# Designing a nanobody against a YopX domain protein

The target is a YopX protein domain-containing protein from an unclassified Mesotoga.

Target sequence: MPREKFGGRLIYWKTGPHSHTRNVPVVLFYESWDHVIGGHDEMYGREYEIMDVIDNPDKKAESWNPNANVYIKVNRTENLVISVVVDFEHEDFGYVKTAYGDDYYENDD

Starting nanobody, numbered sequentially along the chain: DVQLQESGGGLVQAGGSLRLSCAASGSISSIYTMGWWRQAPGKEREFVARIYGRDLTELADSVKGRFTISIDSAENTLALQMNRLKPEDTAVYYCFAKGDSDYWGQGTQVTVSS

A model of the two together, with the target as the first chain:
């Protein structure tokens, strides 16, 4: 399979664009994927789920870095809340900076 | 690496208030979620509150309406304002942060007497 590049970096996955992703597509570079699973081993094997969080988030938060958003989605099957950090430094695309899971706690009555 | 240091714990009577602080140092530019967990004697560690990014918050049902979580970006501190404290809030409170990795503080004791 030919390997696609964006800005000289190899793309593992690409999704979007969406209005909630500042109207640009979002890419997951191979280098970024290596960093994600190195720091958050619960994300191993979840690259498709990471892209689903970007496509269909439950919530969006703005980070202190104005170029980045955090996309949040609950995986109720595994009791995880998954956070995906997307950086929009480049005007043509966002890229996954990191992603991680945390224990989900029912936030209702 | 990121280091987290809690402060502000202590002894308080029921109905009182405390404000916990968590100072973050080190590689803090890559922290995107921060929060608090607590552990009472004989119990498992339990989620209290977290903040995603600047101001999107999530609180455990047991503390909603009484606790508020916030970040002071100028001082790189996470705060937990605890009002109308109850004896069941007695626990060691741990700061946590998520970014490139997971980071935990050493904990601060909160004791609420009747």
């Amino acid at each position: 399979m030919p390997r696609e590049k964006f800005g000289g970096r190899l793309i593992y996955w690409k999704t979007g664009p969406h209005s909630h992703t500042r109207n640009v597509p979002v890419v997951l570079f191979y280098e970024s994927w290596d960093h994600v699973i190195g720091g958050h081993d619960e994300m191993y094997g979840r690259e498709y789920e990471i892209m689903d969080v970007i496509d269909n988030p439950d919530k969006k938060a703005e980070s202190w870095n104005p170029n980045a958003n955090v996309y949040i989605k609950v995986n109720r099957t595994e009791n995880l809340v998954i956070s995906v950090v997307v950086d929009f430094e480049h005007e043509d695309f966002g890229y996954v900076k990191t992603a991680y899971g945390d224990d989900y706690y029912e936030n209702d009555d | 690496d990121v280091q987290l240091q809690e402060s502000g714990g202590g002894l308080v009577q029921a109905g009182g208030s405390l404000r916990l602080s968590c100072a973050a140092s080190g590689s803090i530019s890559s922290i995107y979620t921060m929060g608090w967990w607590r552990q009472a004697p004989g119990k498992e560690r339990e989620f209290v509150a977290r903040i995603y990014g600047r101001d999107l918050t999530e609180l455990a049902d047991s503390v909603k309406g009484r606790f508020t979580i916030s970040i002071d970006s100028a001082e790189n501190t996470l705060a937990l304002q605890m009002n109308r404290l109850k004896p069941e809030d007695t626990a060691v409170y741990y700061c946590f942060a998520k970014g490139d990795s997971d980071y935990w503080g050493q904990g601060t004791q909160v004791t609420v007497s009747s």

Every structure and binding outcome described here is a computational prediction, not a measurement.

## CDR1 and CDR2

Our first mutant carries T33S in the binder's CDR1, where threonine hydrogen-bonds to target Y100 and rests against it. Should we worry about binding? Yes, it is predicted to be far worse than in the starting design, our baseline. The mutant cannot be placed on the target with confidence. Serine keeps the hydroxyl but lacks threonine's methyl group, which may both supply packing and hold the hydroxyl in position.

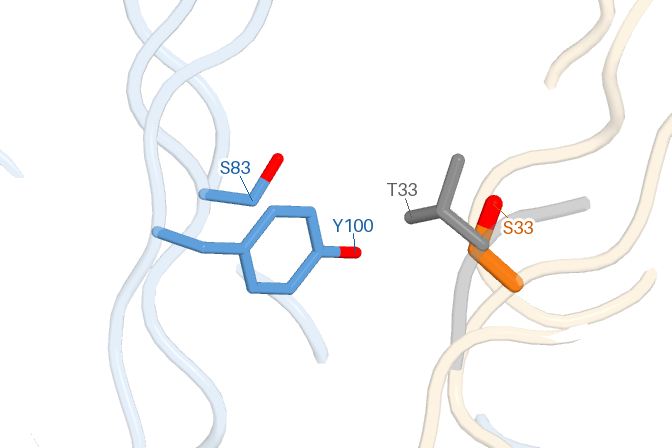
T33S beside target S83 and Y100, with the old side chain in gray, the new one in orange and target residues in blue. The close-ups each come from a single predicted structure, whose polar contacts are dashed; only those that persist from model to model count as bonds in the text.

In CDR2, binder Y52 lies against target I72. Would Y52Q disrupt binding? Yes, severely, according to the prediction, and again no reliable binding arrangement emerges. An aromatic ring offers isoleucine a broad nonpolar face, which a flexible, polar glutamine probably cannot replace.

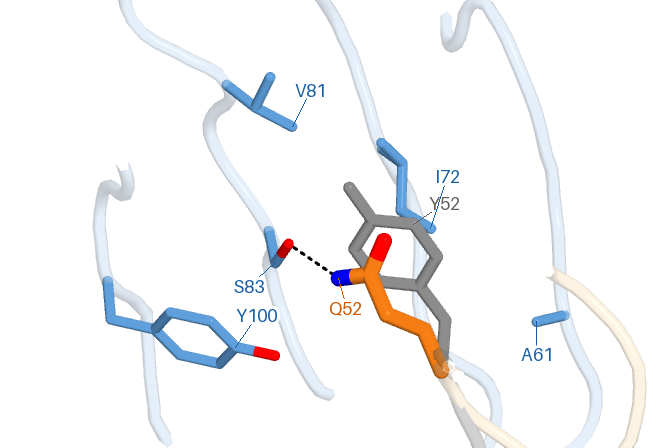
Y52Q with target A61, I72, V81, S83 and Y100.

Next door, binder G53 only grazes target E62, S63 and W64. Does a G53S mutant bind more or less avidly than the baseline? Much less avidly, the prediction says, and its position on the target is uncertain. Glycine can adopt backbone angles that other residues resist, so the loop may need that freedom, or may have no comfortable place for a side chain.

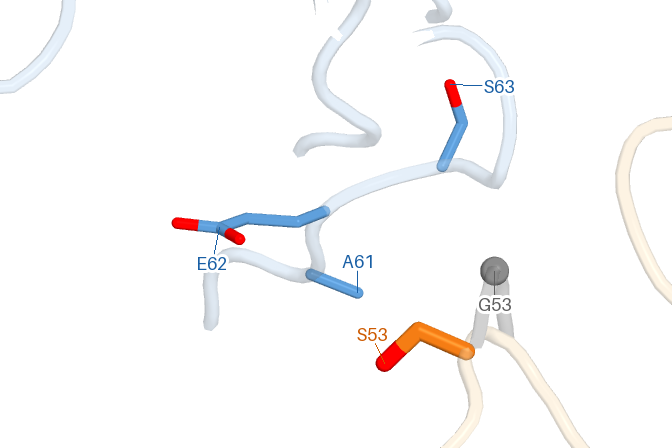
G53S laid onto the earlier design's pose, with target A61, E62 and S63.

Now take G53F at that same lightly touching glycine, together with L59V, where the binder's leucine has no lasting target contact. Does the pair raise, lower or preserve binding? It lowers predicted binding sharply. The phenylalanine settles against target E62, S63 and W64, while V59 stays out of contact. But binder R54 loses its backbone-to-backbone hydrogen bond with target E62 and its packing on S63 and W64. The ring plausibly displaces its neighbor, though we cannot exclude a contribution from L59V.

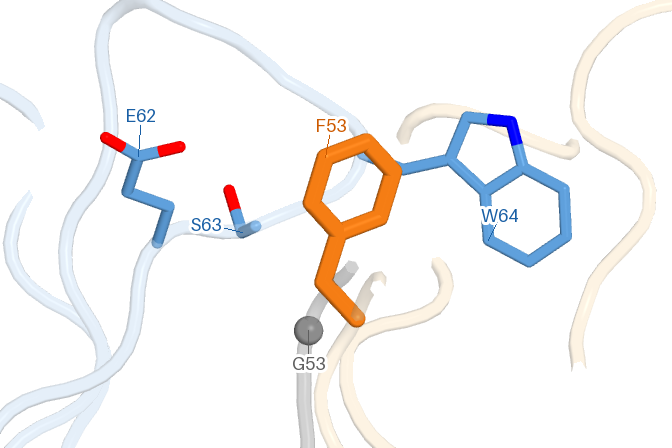
G53F with target E62, S63 and W64.

## CDR3 and the neighboring loops

Suppose we introduce D55S and S101R. Binder D55, in CDR2, has no steady partner, and binder S101, in CDR3, just brushes target G39 and H40. Is binding predicted to drop? No, it is predicted to rise, and this mutant becomes the baseline.

S55 still makes no steady contact, but R101 now leans on target G39, and binder R50 adds packing against target D102. Removing a negative charge and adding a positive one may suit this acid-rich target. Since the substitutions arrive together, neither can claim the gain alone.

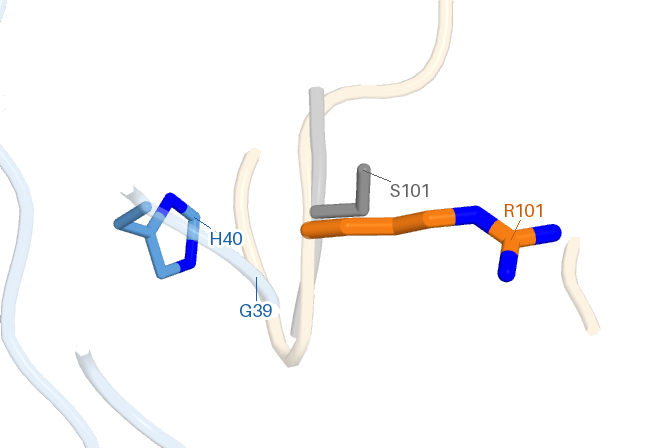
S101R with target G39 and H40.

The next mutant combines S29R, at a CDR1 serine with no regular target contact, and R101S, which removes the arginine lying on target G39. Does the binder hold on any differently? Not really: predicted binding is about the same, so the baseline stands. R29 skims target W64, N65 and P66, and S101 only lightly meets G39 and H40. Either the arginine at 101 matters little, or the one at 29 makes up for it. The net charge is unchanged.

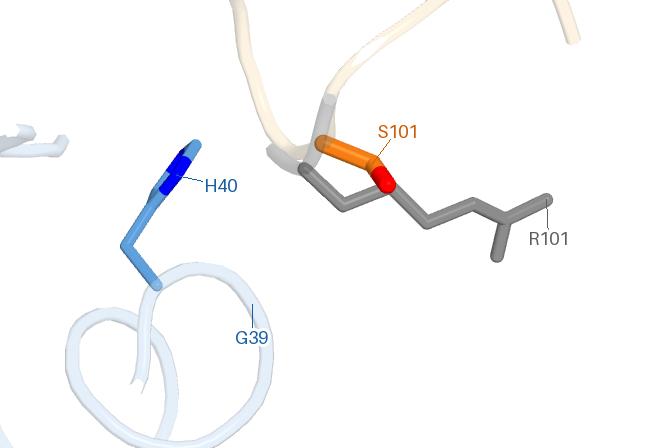
R101S with target G39 and H40.

Binder L56 packs against target K59 and A61, and the backbone of binder D100 hydrogen-bonds to target H40. Is there reason to fear combining L56A and D100R? Yes, binding is predicted to worsen.

A56 is only in slight contact with target K59, A61 and I72, and R100 with G39 and H40. Binder T57 and L59 gain backbone hydrogen bonds to target K59 and N107, respectively. However, binder R50 loses its salt bridge to target D102, and binder K98 loses both its packing there and its hydrogen bond to the target's G101 backbone. The binder seems to shift at the expense of useful contacts. Whichever substitution is responsible, extra positive charge is no guarantee of improvement.

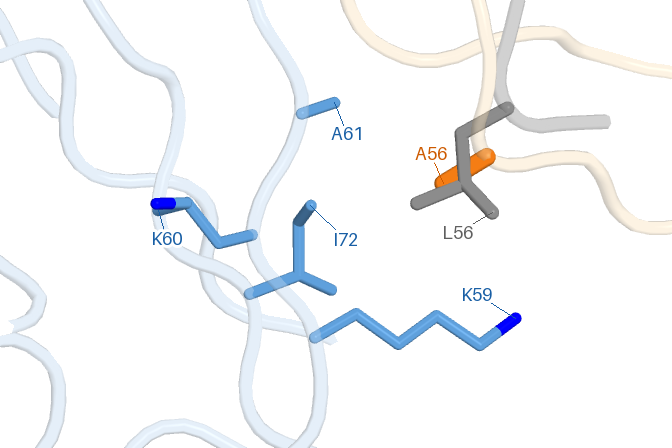
L56A with target K59, K60, A61 and I72.

We return to T33S, now on the baseline containing S55 and R101, where the threonine still packs against and hydrogen-bonds to target Y100. Would it disrupt binding here? Yes, the predicted loss is again large, with no dependable model of the complex. The same result in two backgrounds strengthens the inference that a hydroxyl alone is not enough at this position.

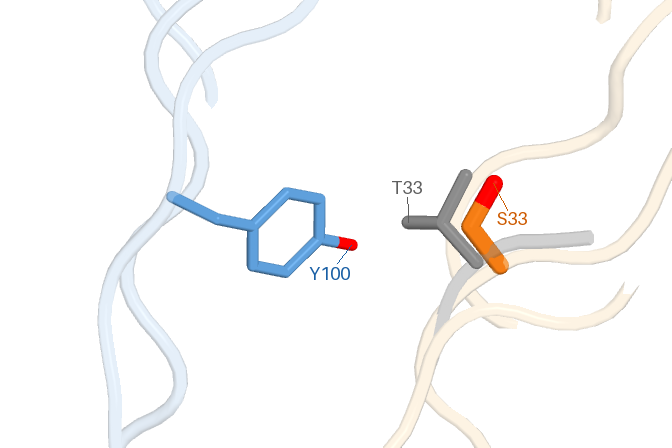
T33S with target Y100.

Binder F96, at the base of CDR3, makes only glancing contact with target D102. Is an F96G mutant a more or less avid binder? More avid, by prediction, so we carry F96G forward in the baseline. The glycine has no steady contact with the target, and the contacts do not explain the gain. Perhaps removing the ring relieves crowding or lets CDR3 settle differently.

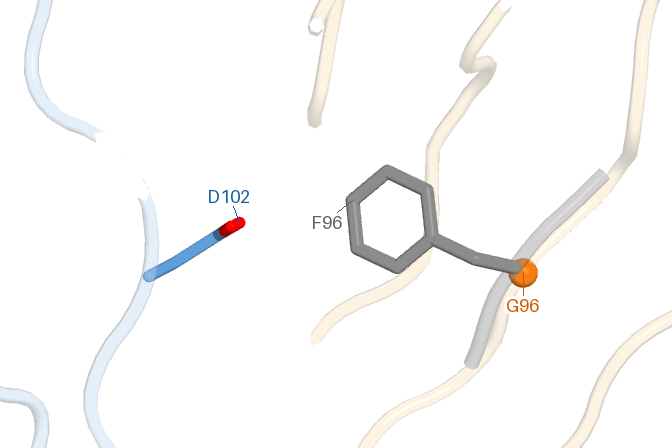
F96G with target D102.

Consider S29T with L56A. Binder S29 has no consistent partner, while L56 rests on target K59 and A61. Do these substitutions raise, lower or preserve binding? They lower it in the prediction, and we keep the baseline. T29 grazes target N65, and A56 retains only a faint touch on K59 and A61. Both mutants containing L56A fare worse, which suggests that leucine's nonpolar reach is useful, although the substitution is never tested alone.

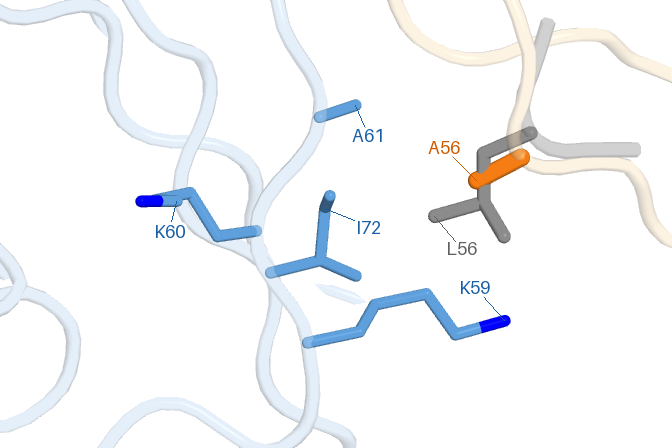
L56A with target K59, K60, A61 and I72.

## CDR1 and CDR3

Assume we make I31L, replacing a CDR1 isoleucine that has no stable contact with the target. Do we expect binding to drop? No, it is predicted to rise, and L31 joins the baseline.

The leucine itself only brushes target W64, but binder I28 now packs on W64, and binder S29 on W64 and N65. Leucine has the same atoms as isoleucine, with its branch farther from the backbone. That difference may let CDR1 lie closer to the tryptophan, so that a substitution acts mostly through its neighbors.

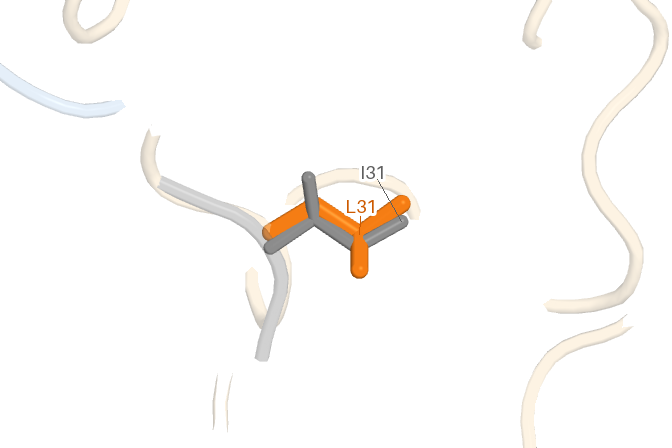
I31L, with no target residue near enough to be drawn.

Now swap in L31F and R101S, replacing the leucine that brushes target W64 and the arginine that lies against target G39. Does the binder's grip change? Not appreciably, according to the prediction, and the baseline remains.

F31 has no steady contact, while S101 manages to pack on target G39. Binder Y32 gains a hydrogen bond to target N65 and packing on N65 and K97. Gains and losses may cancel, but this second level result with R101S suggests that the arginine is dispensable.

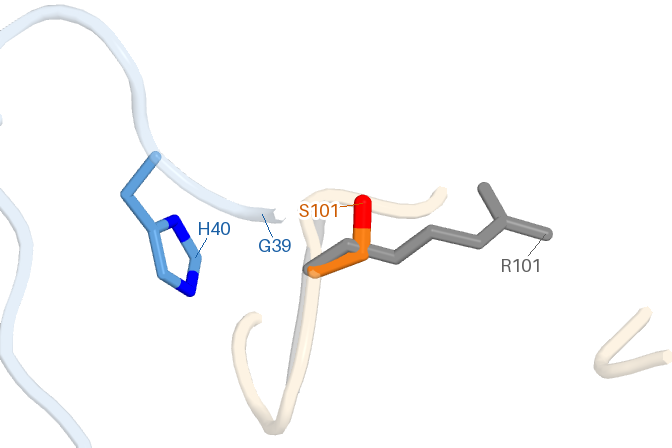
R101S with target G39 and H40.

Binder G99, in CDR3, hydrogen-bonds through its backbone to target H40. Should G99D concern us? Yes, binding is predicted to deteriorate greatly. D99 keeps that bond and adds a backbone bond to target T98, yet over in CDR1, binder I28 loses its packing on target W64 and binder S29 its packing on N65. A charged side chain in place of glycine may alter how the whole binder sits, at a cost that one more hydrogen bond does not repay.

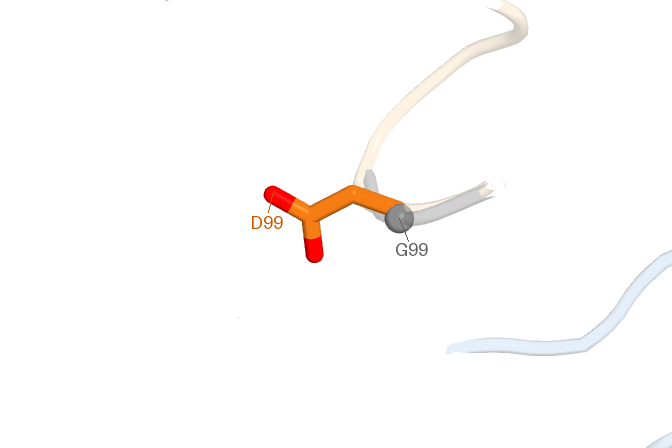
G99D, with no target residue near enough to be drawn.

The binder has a D102 of its own, in marginal contact with target G39 and H40. Would D102Y disrupt binding? Yes, the prediction is far worse, and the mutant finds no convincing placement. So light an original contact does little to explain this. The aspartate may help shape CDR3, or a bulky ring may be hard to accommodate.

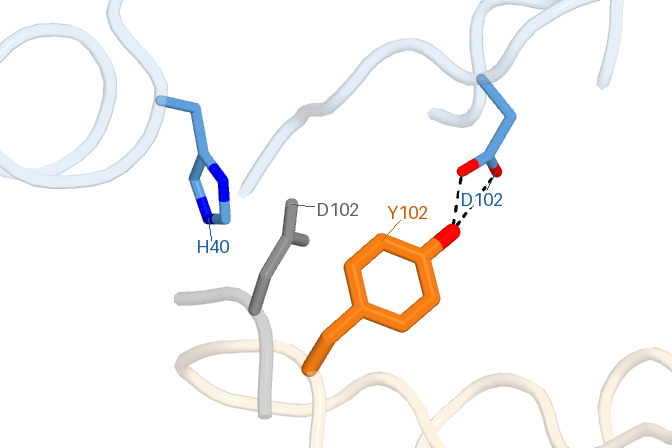
Binder D102Y with target H40 and the target's own D102.

## Across the CDR loops

Take T33N, at the threonine that hydrogen-bonds to and packs on target Y100, along with E58D, at a CDR2 glutamate that grazes target Y104. Does this mutant bind more or less avidly? Far less avidly, as modelled.

N33 keeps the packing, bonds to target Y100 through both side chain and backbone, and adds a hydrogen bond to target S83. Binder Y32 gains a hydrogen bond to target K97 and packing on T98. Meanwhile D58 has no steady contact, binder S29 comes away from target W64 and N65, and binder R54 stops packing on target E62. Asparagine, like serine, lacks threonine's branched, methyl-bearing shape, which may matter more than added hydrogen bonds. E58D could share the blame.

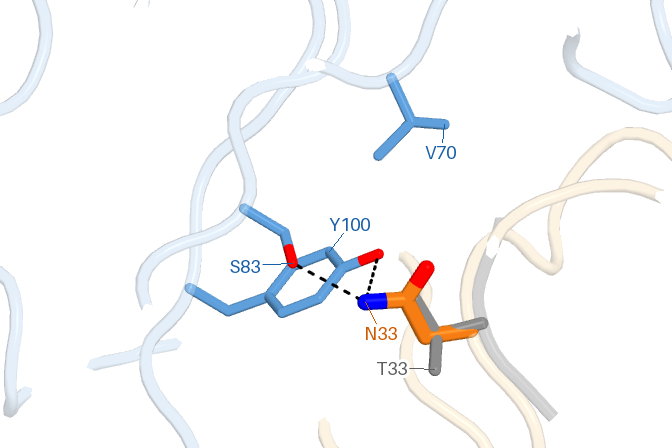
T33N with target V70, S83 and Y100.

What about R101S with D102F, where the binder's arginine rests on target G39 and its aspartate skims G39 and H40? Is binding raised, lowered or preserved? It is predicted to fall steeply.

S101 touches G39 and H40 only lightly, and F102 packs on H40. Binder Y32 gains a hydrogen bond to target K97, and binder K98 a salt bridge to target D102, so the contacts give no clear account of the loss. R101S appears in two mutants that hold level, whereas tyrosine at 102 also fares badly. Suspicion therefore falls on trading the aspartate for a ring.

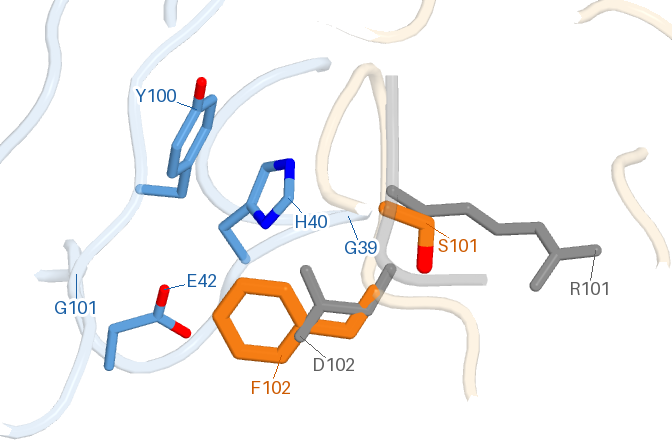
D102F and R101S with target G39, H40, E42, Y100 and G101.

Suppose we make G53I and R54K. Binder G53 lightly touches target A61, E62, S63, W64 and V70. Binder R54 packs on E62, S63 and W64 and shares a backbone hydrogen bond with E62. Is binding predicted to drop? Yes, it is, and the baseline stays.

I53 packs on target S63 and W64, while K54 keeps its packing on E62 and S63 but loses W64 and the backbone bond. Binder L31 gains packing on target W64, but binder S29 and S73 lose theirs, and S29 also leaves N65. Lysine may contribute, yet every mutant lacking G53 does worse, whether the replacement is small or large. That points to a need for glycine itself.

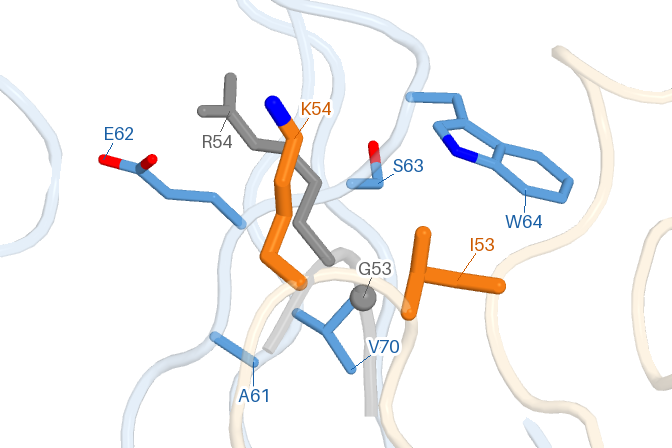
R54K and G53I with target A61, E62, S63, W64 and V70.

## What the target asks of a binder

The best design carries I31L, D55S, F96G and S101R. It is predicted to bind far better than the starting nanobody, with a confidently modelled interface.

Final sequence: DVQLQESGGGLVQAGGSLRLSCAASGSISSLYTMGWWRQAPGKEREFVARIYGRSLTELADSVKGRFTISIDSAENTLALQMNRLKPEDTAVYYCGAKGDRDYWGQGTQVTVSS

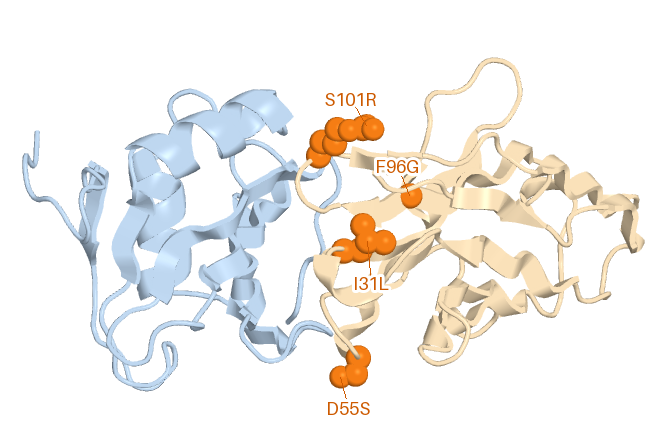
The final complex, with the target in pale blue, the binder in pale orange and side chains that differ from the start as orange spheres.

The predictions favor a binder that surrounds target W64, here with I28, S29, R54 and the framework residues I71 and S73. Leucine at binder position 31 appears to help CDR1 join in. In CDR2, they favor an aromatic Y52 against target I72, glycine at 53, an R54 whose backbone pairs with target E62, and probably leucine at 56 against target K59 and A61.

Target Y100 is best met by threonine at binder position 33, with binder Y32 covering target S63, V70 and V85 nearby. Binder R50 supplies a positive partner for target D102, and binder K98 lies against target Y100 and D102. In CDR3, the predictions favor glycine at 96 and 99 and aspartate at 102, with the backbones of G99 and D100 bonding to target H40. Binder position 101 seems to accept arginine or serine.

The predictions argue against side chains at binder position 53, aspartate at 99, rings at 102, and replacing T33 or Y52. They also caution against trusting a new contact that comes at the cost of the packing around target W64 or the backbone bond to target E62.